# Designing a minibinder for a Stentor glutaredoxin domain protein

The target is a glutaredoxin domain-containing protein from the ciliate Stentor coeruleus, and the chain used here may be a single domain of it.

Target sequence: MGCQYSGYNNNDEIQTNISEPLIDIIKCQFEEYKVLVYSKSDCEDSQKVKQIFRQNDITFEYFEVDNMNEGPQLLVILQKITSRKNPPFVFIKGKFYGSSKEVKNGFASGELSKALLN

The site is mostly helical, with nonpolar side chains bordered by acidic and polar ones. A 71-residue minibinder meets it with two helices.

Starting design: QSLEEKKEEVKKMGANVRFLFLKSLNEWFDFQKQGGEDKEEKKRLEAKAKAIEKKYKEYIRLKKELEKELQ

Modelled complex:
């Protein structure tokens, strides 16, 4: 049983014309990180998301775009693919979940826990 | 190589492969917006994506090796 597309249920779904190696990379991300956060070190909303994950024992990885080589270019790319202006950009199972508002609301409603369990 | 240096090296590899992946994905979306008909550009993008896949798999291998050393 390998990685499959069945977990993608949003408008940012992977196109059928996307190159197969990119699809394979996305599948590998499911094996490495269930939760991935692109954040900014001086961003309060980024810290709130990390705190929510830590307080609830949710394993996650994060990258601070302001501390990365070519961080400004990466930010532009993230804004384009997520349609959001500001960090944090939260990805669950390789799919864009939202920013701090969506994480807070999803945790309060239980939808975030369901998305993590699958 | 110290354990701390190895941790930093692996972290940098991860950031690099994710940046390359997101950049390639963005180039693919731009290609589709331009009509997606240039066969040479398509081949270039596919070759780039394949090279990134290789780097990503190596990064995962090294990260798992490091995690075993930290246990």
């Amino acid at each position: 049983m390998g990685c499959q597309y069945s977990g993608y249920n949003n408008n940012d779904e992977i196109q059928t014309n996307i190159s197969e190696p990119l699809i394979d990379i996305i599948k590998c991300q499911f094996e490495e990180y269930k939760v991935l956060v692109y954040s900014k070190s001086d961003c309060e909303d980024s810290q709130k998301v990390k705190q929510i994950f830590r307080q609830n024992d949710i394993t996650f990885e994060y990258f601070e775009v302001d501390n990365m080589n070519e961080g400004p270019q990466l930010l532009v790319i993230l804004q384009k693919i997520t349609s959001r202006k500001n960090p944090p950009f939260v990805f669950i199972k390789g799919k864009f979940y939202g920013s701090s508002k969506e994480v807070k609301n999803g945790f309060a409603s239980g939808e975030l826990s369901k998305a993590l369990l699958n | 190589q110290s354990l701390e240096e190895k941790k930093e090296e692996v972290k940098k590899m991860g950031a690099n492969v994710r940046f390359l992946f997101l950049k390639s994905l963005n180039e693919w979306f731009d290609f589709q917006k331009q009509g997606g008909e240039d066969k040479e550009e398509k081949k270039r993008l596919e070759a780039k994506a394949k090279a990134i896949e290789k780097k990503y798999k190596e990064y995962i291998r090294l990260k798992k090796e490091l995690e075993k050393e930290l246990q």

At the outset, binder helix 1 reaches target residues including I18, L22, L74 and I77, while binder helix 2 runs along the target from P21 to Y33. Nothing here is measured: the structures are computed, and each effect on binding reflects a prediction model's view of the interface. Every variant is built on, and compared with, the working design, meaning the best one so far.

## Helix 2 and the far end of helix 1

K54A shortens a helix 2 lysine that has no stable contact with the target. By the model, this variant is much more likely to bind, and it becomes the working design. The alanine makes no stable contact either, but the pose shifts. Binder L22 moves from target Y38 to E70, binder L25 gains target Q73 and L74, and binder F19 leaves target E70 and Q73. The benefit seems indirect, perhaps coming from alanine's preference for helices or from the changed seating of helix 1.

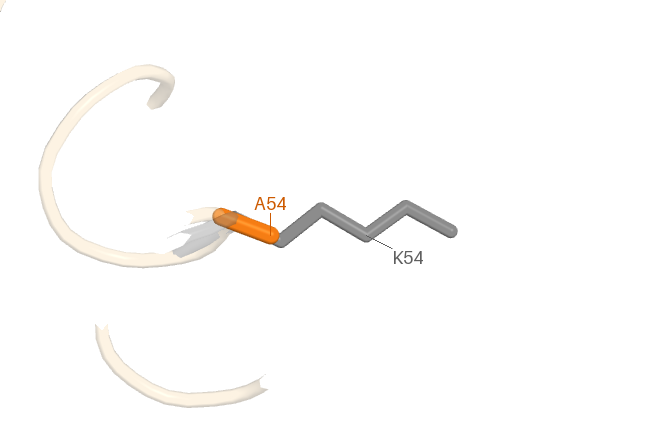
K54A, with no target residue near enough to draw; in the close-ups the old side chain is gray, the new one orange and target residues blue. Here and below, any dashes link polar atoms that lie close in one sampled model; the discussion ignores those that don't recur across predictions.

Q32L replaces a helix 1 glutamine that only grazes target Q15 and N17. The model finds the variant much less likely to bind. The leucine rests against target N17, but the pose moves again: binder F19 and L22 recover their starting partners, and binder L22 and L25 give up their recent gains. This reversal may cost more than the local contact is worth.

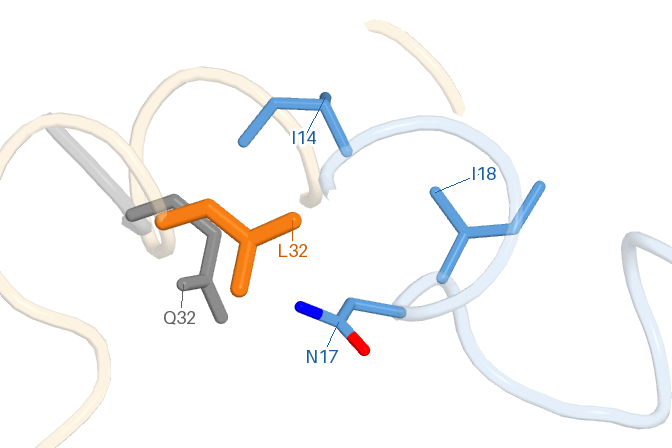
Q32L beside target I14, N17 and I18.

I60L swaps in an isomer for the helix 2 isoleucine lying on target C28 and E32. Binding becomes less likely in the model. Leucine touches the same residues, and binder A49 and E53 even gain packing on target L22 and I25, so the contacts do not explain the decline. Isoleucine branches closer to the backbone, and that shape may fit better here.

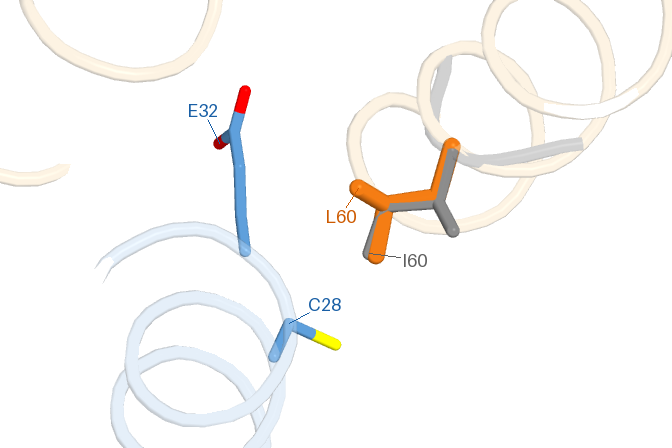
I60L with target C28 and E32.

## Around target N17 to I26

W28T puts a small polar residue in place of a helix 1 tryptophan, which hydrogen-bonds to the backbone of target N17 and packs against target S19 and L22. The variant is far less likely to bind, by the model, which cannot settle on a pose for it. Tryptophan offers a broad nonpolar face and a hydrogen-bond donor on the same ring system. Threonine is probably too short to stand in for either.

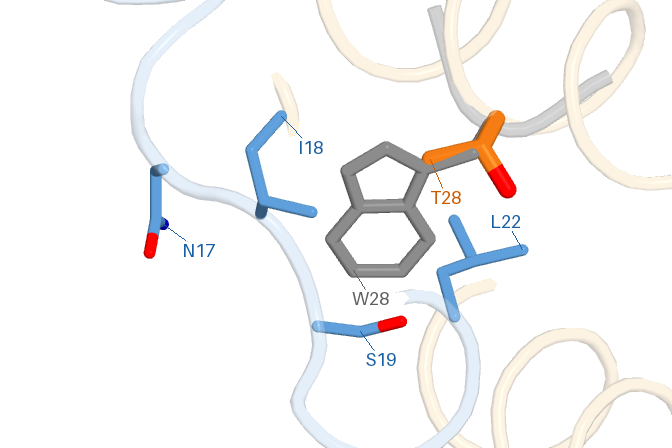
W28T with target N17, I18, S19 and L22.

E46R reverses the charge of a helix 2 glutamate at the fringe of target S19 and P21. The modelled likelihood of binding falls sharply, and no reliable pose emerges. Such light contacts do not account for so large an effect. The longer, positive side chain might crowd this edge or upset charge pairing within the binder.

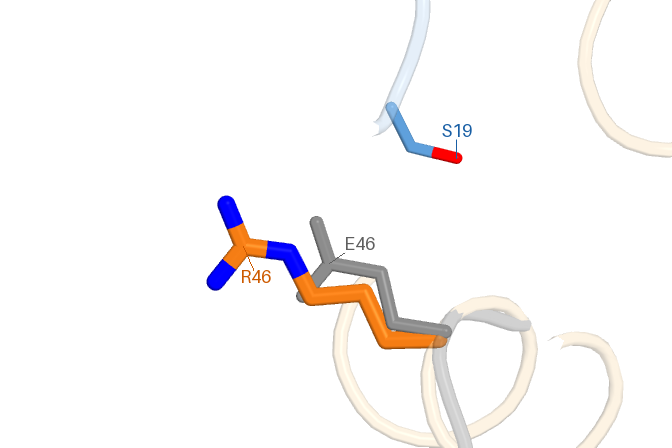
E46R near target S19.

F21I and K57M come together. Binder F21, on helix 1, sits against target L22, I25 and I26, while binder K57, on helix 2, lies on target C28. The model rates the pair as much less likely to bind and cannot place the binder with confidence. Losing an aromatic ring from a nonpolar patch is a plausible cause, but neither mutation is tested alone, so either could be responsible.

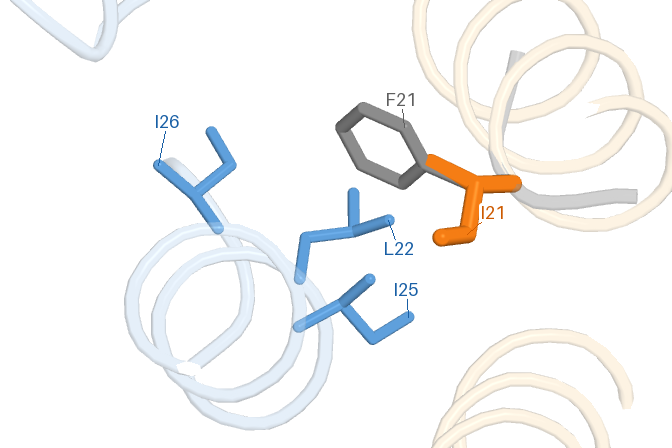
F21I with target L22, I25 and I26.

D30N is paired with Q32L, both on helix 1. In the working design, binder D30 has no lasting target contact and binder Q32 just brushes target Q15 and N17. This variant is more likely to bind, by the model, and both mutations are carried forward. The asparagine gains no stable partner, and the leucine again packs on target N17, this time without the pose shifting.

Since Q32L alone does badly on the same background, D30N evidently changes its effect. Binder D30 forms a salt bridge with target K80 in the starting design, so removing its charge may make that earlier seating less attractive. D30N is not tested by itself, which leaves open whether the leucine adds anything.

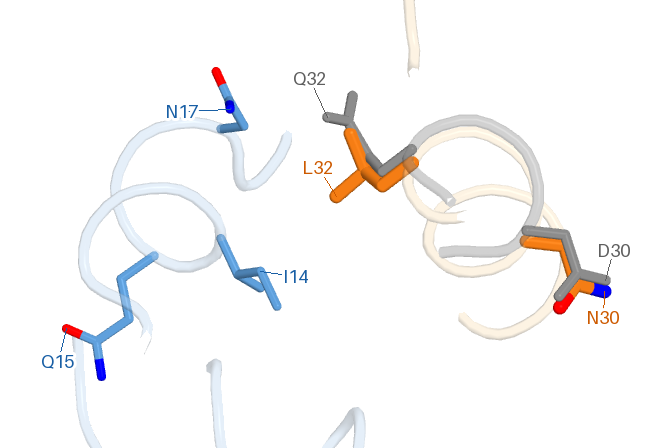
Q32L and D30N, with target I14, Q15 and N17.

E27D trims one methylene from a helix 1 glutamate with no regular target partner. According to the model, the variant is far less likely to bind, and its pose is uncertain. The contacts offer no explanation. Aspartate keeps the charge but is a poorer helix former, so it may unsettle the turn that carries binder W28.

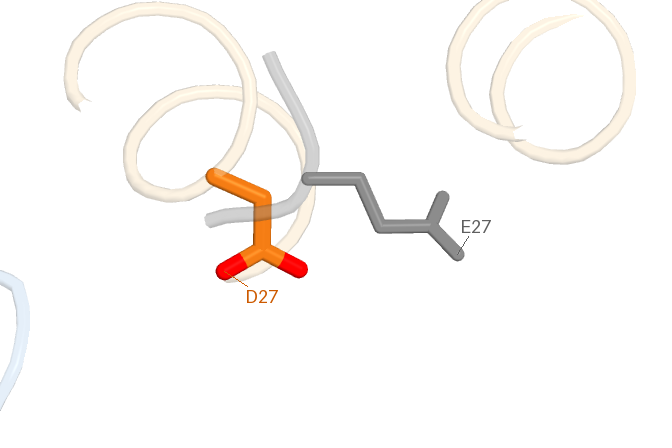
E27D, with no target residue close enough to be shown.

## The acidic rim

K64R exchanges one basic residue for another late in helix 2, where the lysine has no persistent contact with the target. The model judges binding more likely, and the mutation joins the working design. The arginine hydrogen-bonds to the backbone of target E31. As the charge is unchanged, the gain probably comes from the guanidinium group, whose reach and multiple donors suit an exposed backbone carbonyl.

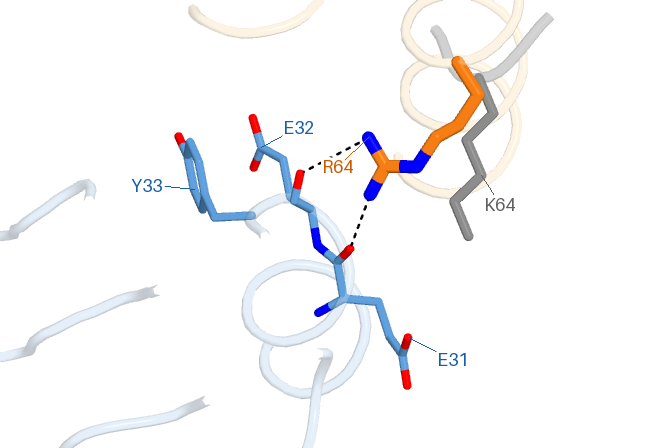
K64R with target E31, E32 and Y33.

E53L replaces a helix 2 glutamate that lies against target D24, bringing like charges close together. By the model, the variant is about as likely to bind as before, and the working design stays as it is. Leucine removes the repulsion and packs on target D24 and I25. However, binder K63 trades its salt bridge with target E32 for simple packing, binder E46 leaves target P21, and binder I60 leaves target C28. The gains and losses may cancel.

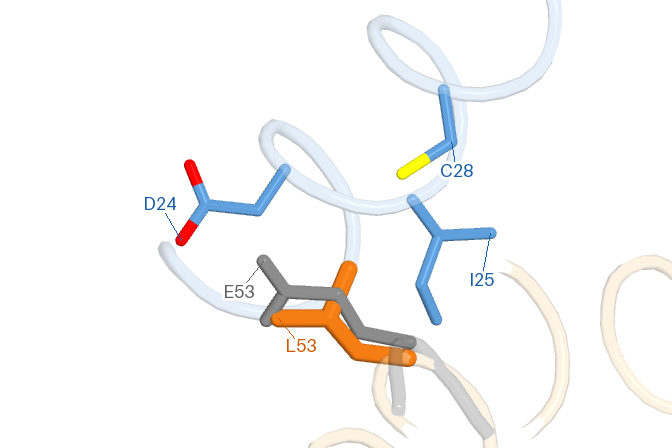
E53L with target D24, I25 and C28.

## Helix 1 against target Q73 to I77

L25I alters the branching of the binder leucine that rests on target Q73, L74 and I77. The modelled chance of binding is essentially unchanged, and the mutation is not kept. Isoleucine holds on to target Q73 and I77 and exchanges target L74 for L22. Binder F29 gains target I77, while hydrogen bonds from binder N26 to target Q73 and from binder K63 to the target E32 backbone disappear. This patch appears to accept more than one aliphatic shape.

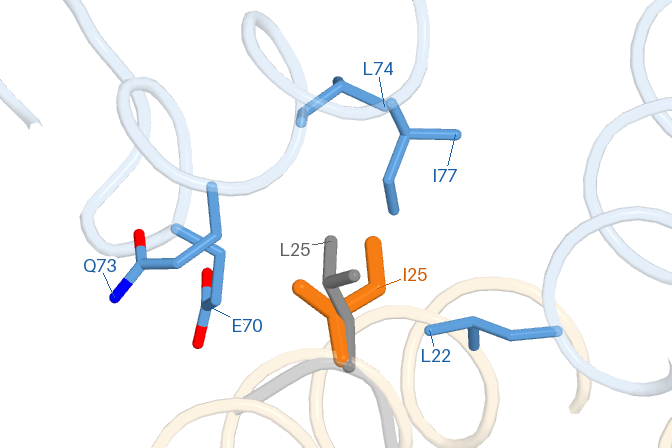
L25I with target L22, E70, Q73, L74 and I77.

L25V and F29W shrink one helix 1 side chain and enlarge another a turn away. Binder L25 touches target Q73, L74 and I77, and binder F29 nestles among target Y8, I14, I18, Q73 and V76. The model finds this variant neither more nor less likely to bind, so it is set aside. Valine retains only target Q73, while tryptophan gives up target Y8 and reaches I77. Binder L22 picks up target L74, but the binder's N26 hydrogen bond and K63 salt bridge are lost. The larger ring may cover ground that valine vacates, although the separate effects are unknown.

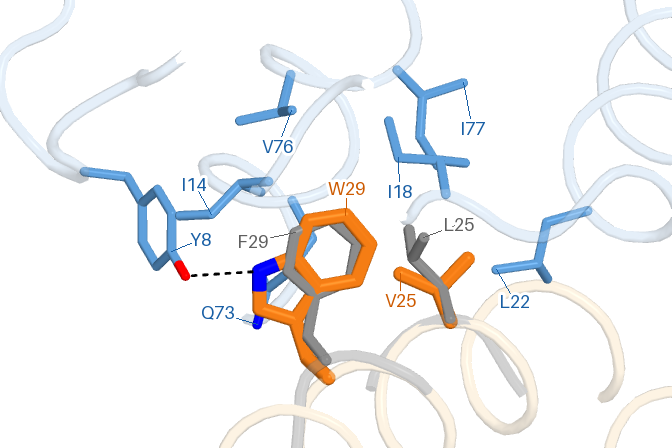
F29W and L25V with target Y8, I14, I18, L22, Q73, V76 and I77.

## Helix 2 along target P21 to E32

A49Q and K50R enlarge neighboring binder residues that both lie against target P21. The variant is much less likely to bind in the model's view, and no dependable pose is found. Added bulk may hold helix 2 away from the proline, though this pair alone cannot show which mutation is at fault.

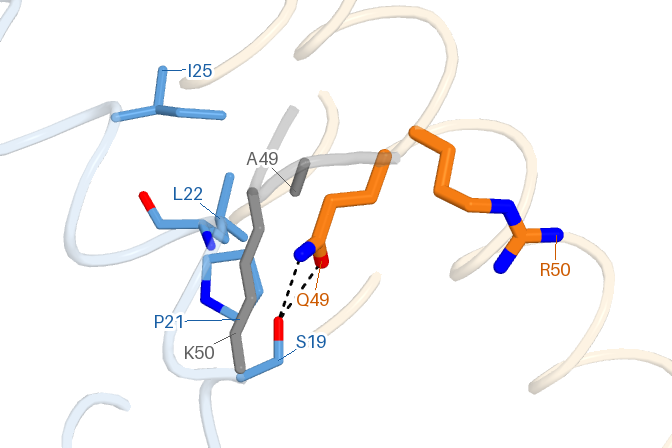
A49Q and K50R with target S19, P21, L22 and I25.

A49Q is next made by itself, replacing the methyl group on target P21 and leaving binder K50 in place. Binding is again far less likely, by the model, with the pose unresolved. The glutamine is therefore enough to do the damage, and the effect of K50R remains unknown. The helices probably approach too closely here for a long polar side chain.

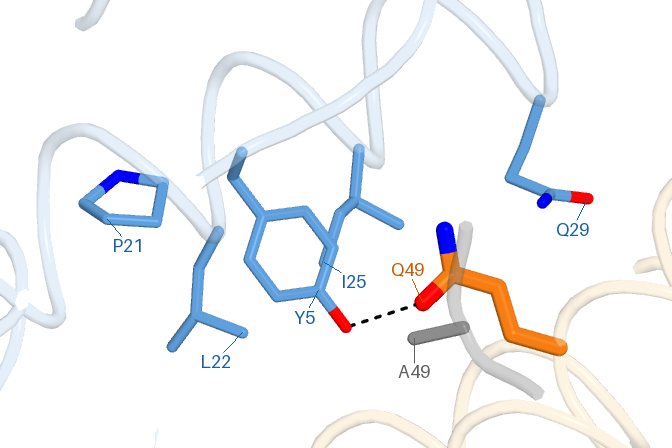
A49Q with target Y5, P21, L22, I25 and Q29.

I60K brings a positive charge to the binder position that packs on target C28 and E32. The model makes this variant much less likely to bind and gives it no trustworthy placement. A nearby glutamate might seem to invite lysine, but the isoleucine's role appears to be nonpolar packing. Together with I60L, this suggests that both shape and hydrophobicity matter here.

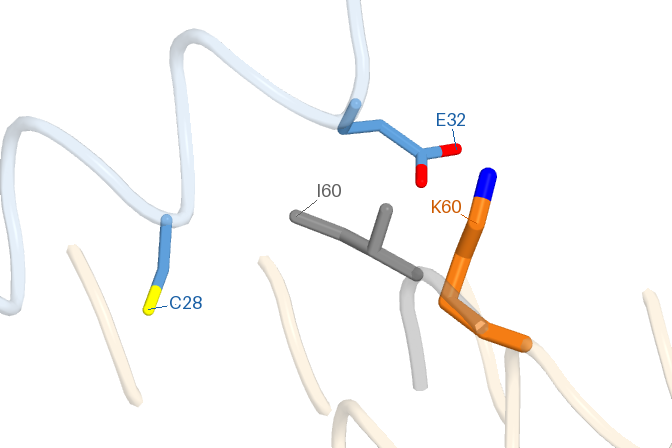
I60K with target C28 and E32.

Y56M replaces a binder tyrosine that spans target I25, C28, Q29 and E32 and hydrogen-bonds to Q29 and E32. This variant is less likely to bind, by the model. Methionine keeps only the packing on target C28 and Q29. Elsewhere, binder W28, A49 and E53 gain contacts while binder F21, E46 and K63 lose some. Tyrosine likely suits this mixed surface because its ring covers the nonpolar part and its hydroxyl serves the polar edge.

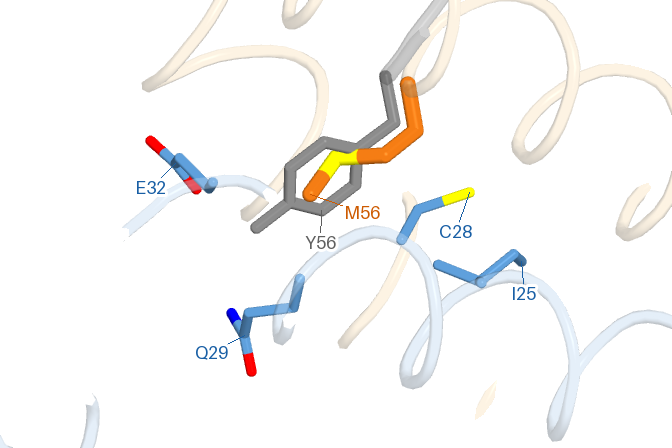
Y56M with target I25, C28, Q29 and E32.

## The interface as a whole

The best design carries D30N, Q32L, K54A and K64R. By the model, it is far more likely to bind than the starting design, and its interface is predicted with confidence.

Final design: QSLEEKKEEVKKMGANVRFLFLKSLNEWFNFLKQGGEDKEEKKRLEAKAKAIEAKYKEYIRLKRELEKELQ

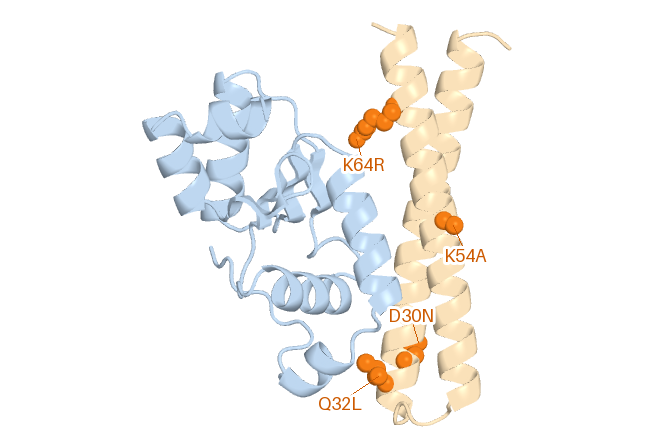
The final complex, with the target pale blue, the binder pale orange and side chains that differ from the start shown as orange spheres.

On binder helix 1, the predictions favor a largely nonpolar face. W28 should keep its ring and its hydrogen bond to the target N17 backbone. F21 covers target I25, I26 and L74, though it is only ever changed alongside another residue. Binder positions 25 and 29 seem more forgiving, accepting leucine or isoleucine at 25, or valine there together with tryptophan at 29.

On binder helix 2, they favor a small residue at 49 against target P21, tyrosine at 56 and isoleucine at 60. Basic residues line the acidic rim, with binder R18 and K63 pairing with target E32 and binder R64 reaching the target E31 backbone. Removing the like charge beside target D24 with leucine brings no predicted gain.

The predictions argue against threonine at binder position 28, glutamine at 49, methionine at 56, leucine or lysine at 60, and Q32L without D30N. Positions with little or no target contact also need care: alanine at 54 is strongly favored, while aspartate at 27 and arginine at 46 are strongly disfavored.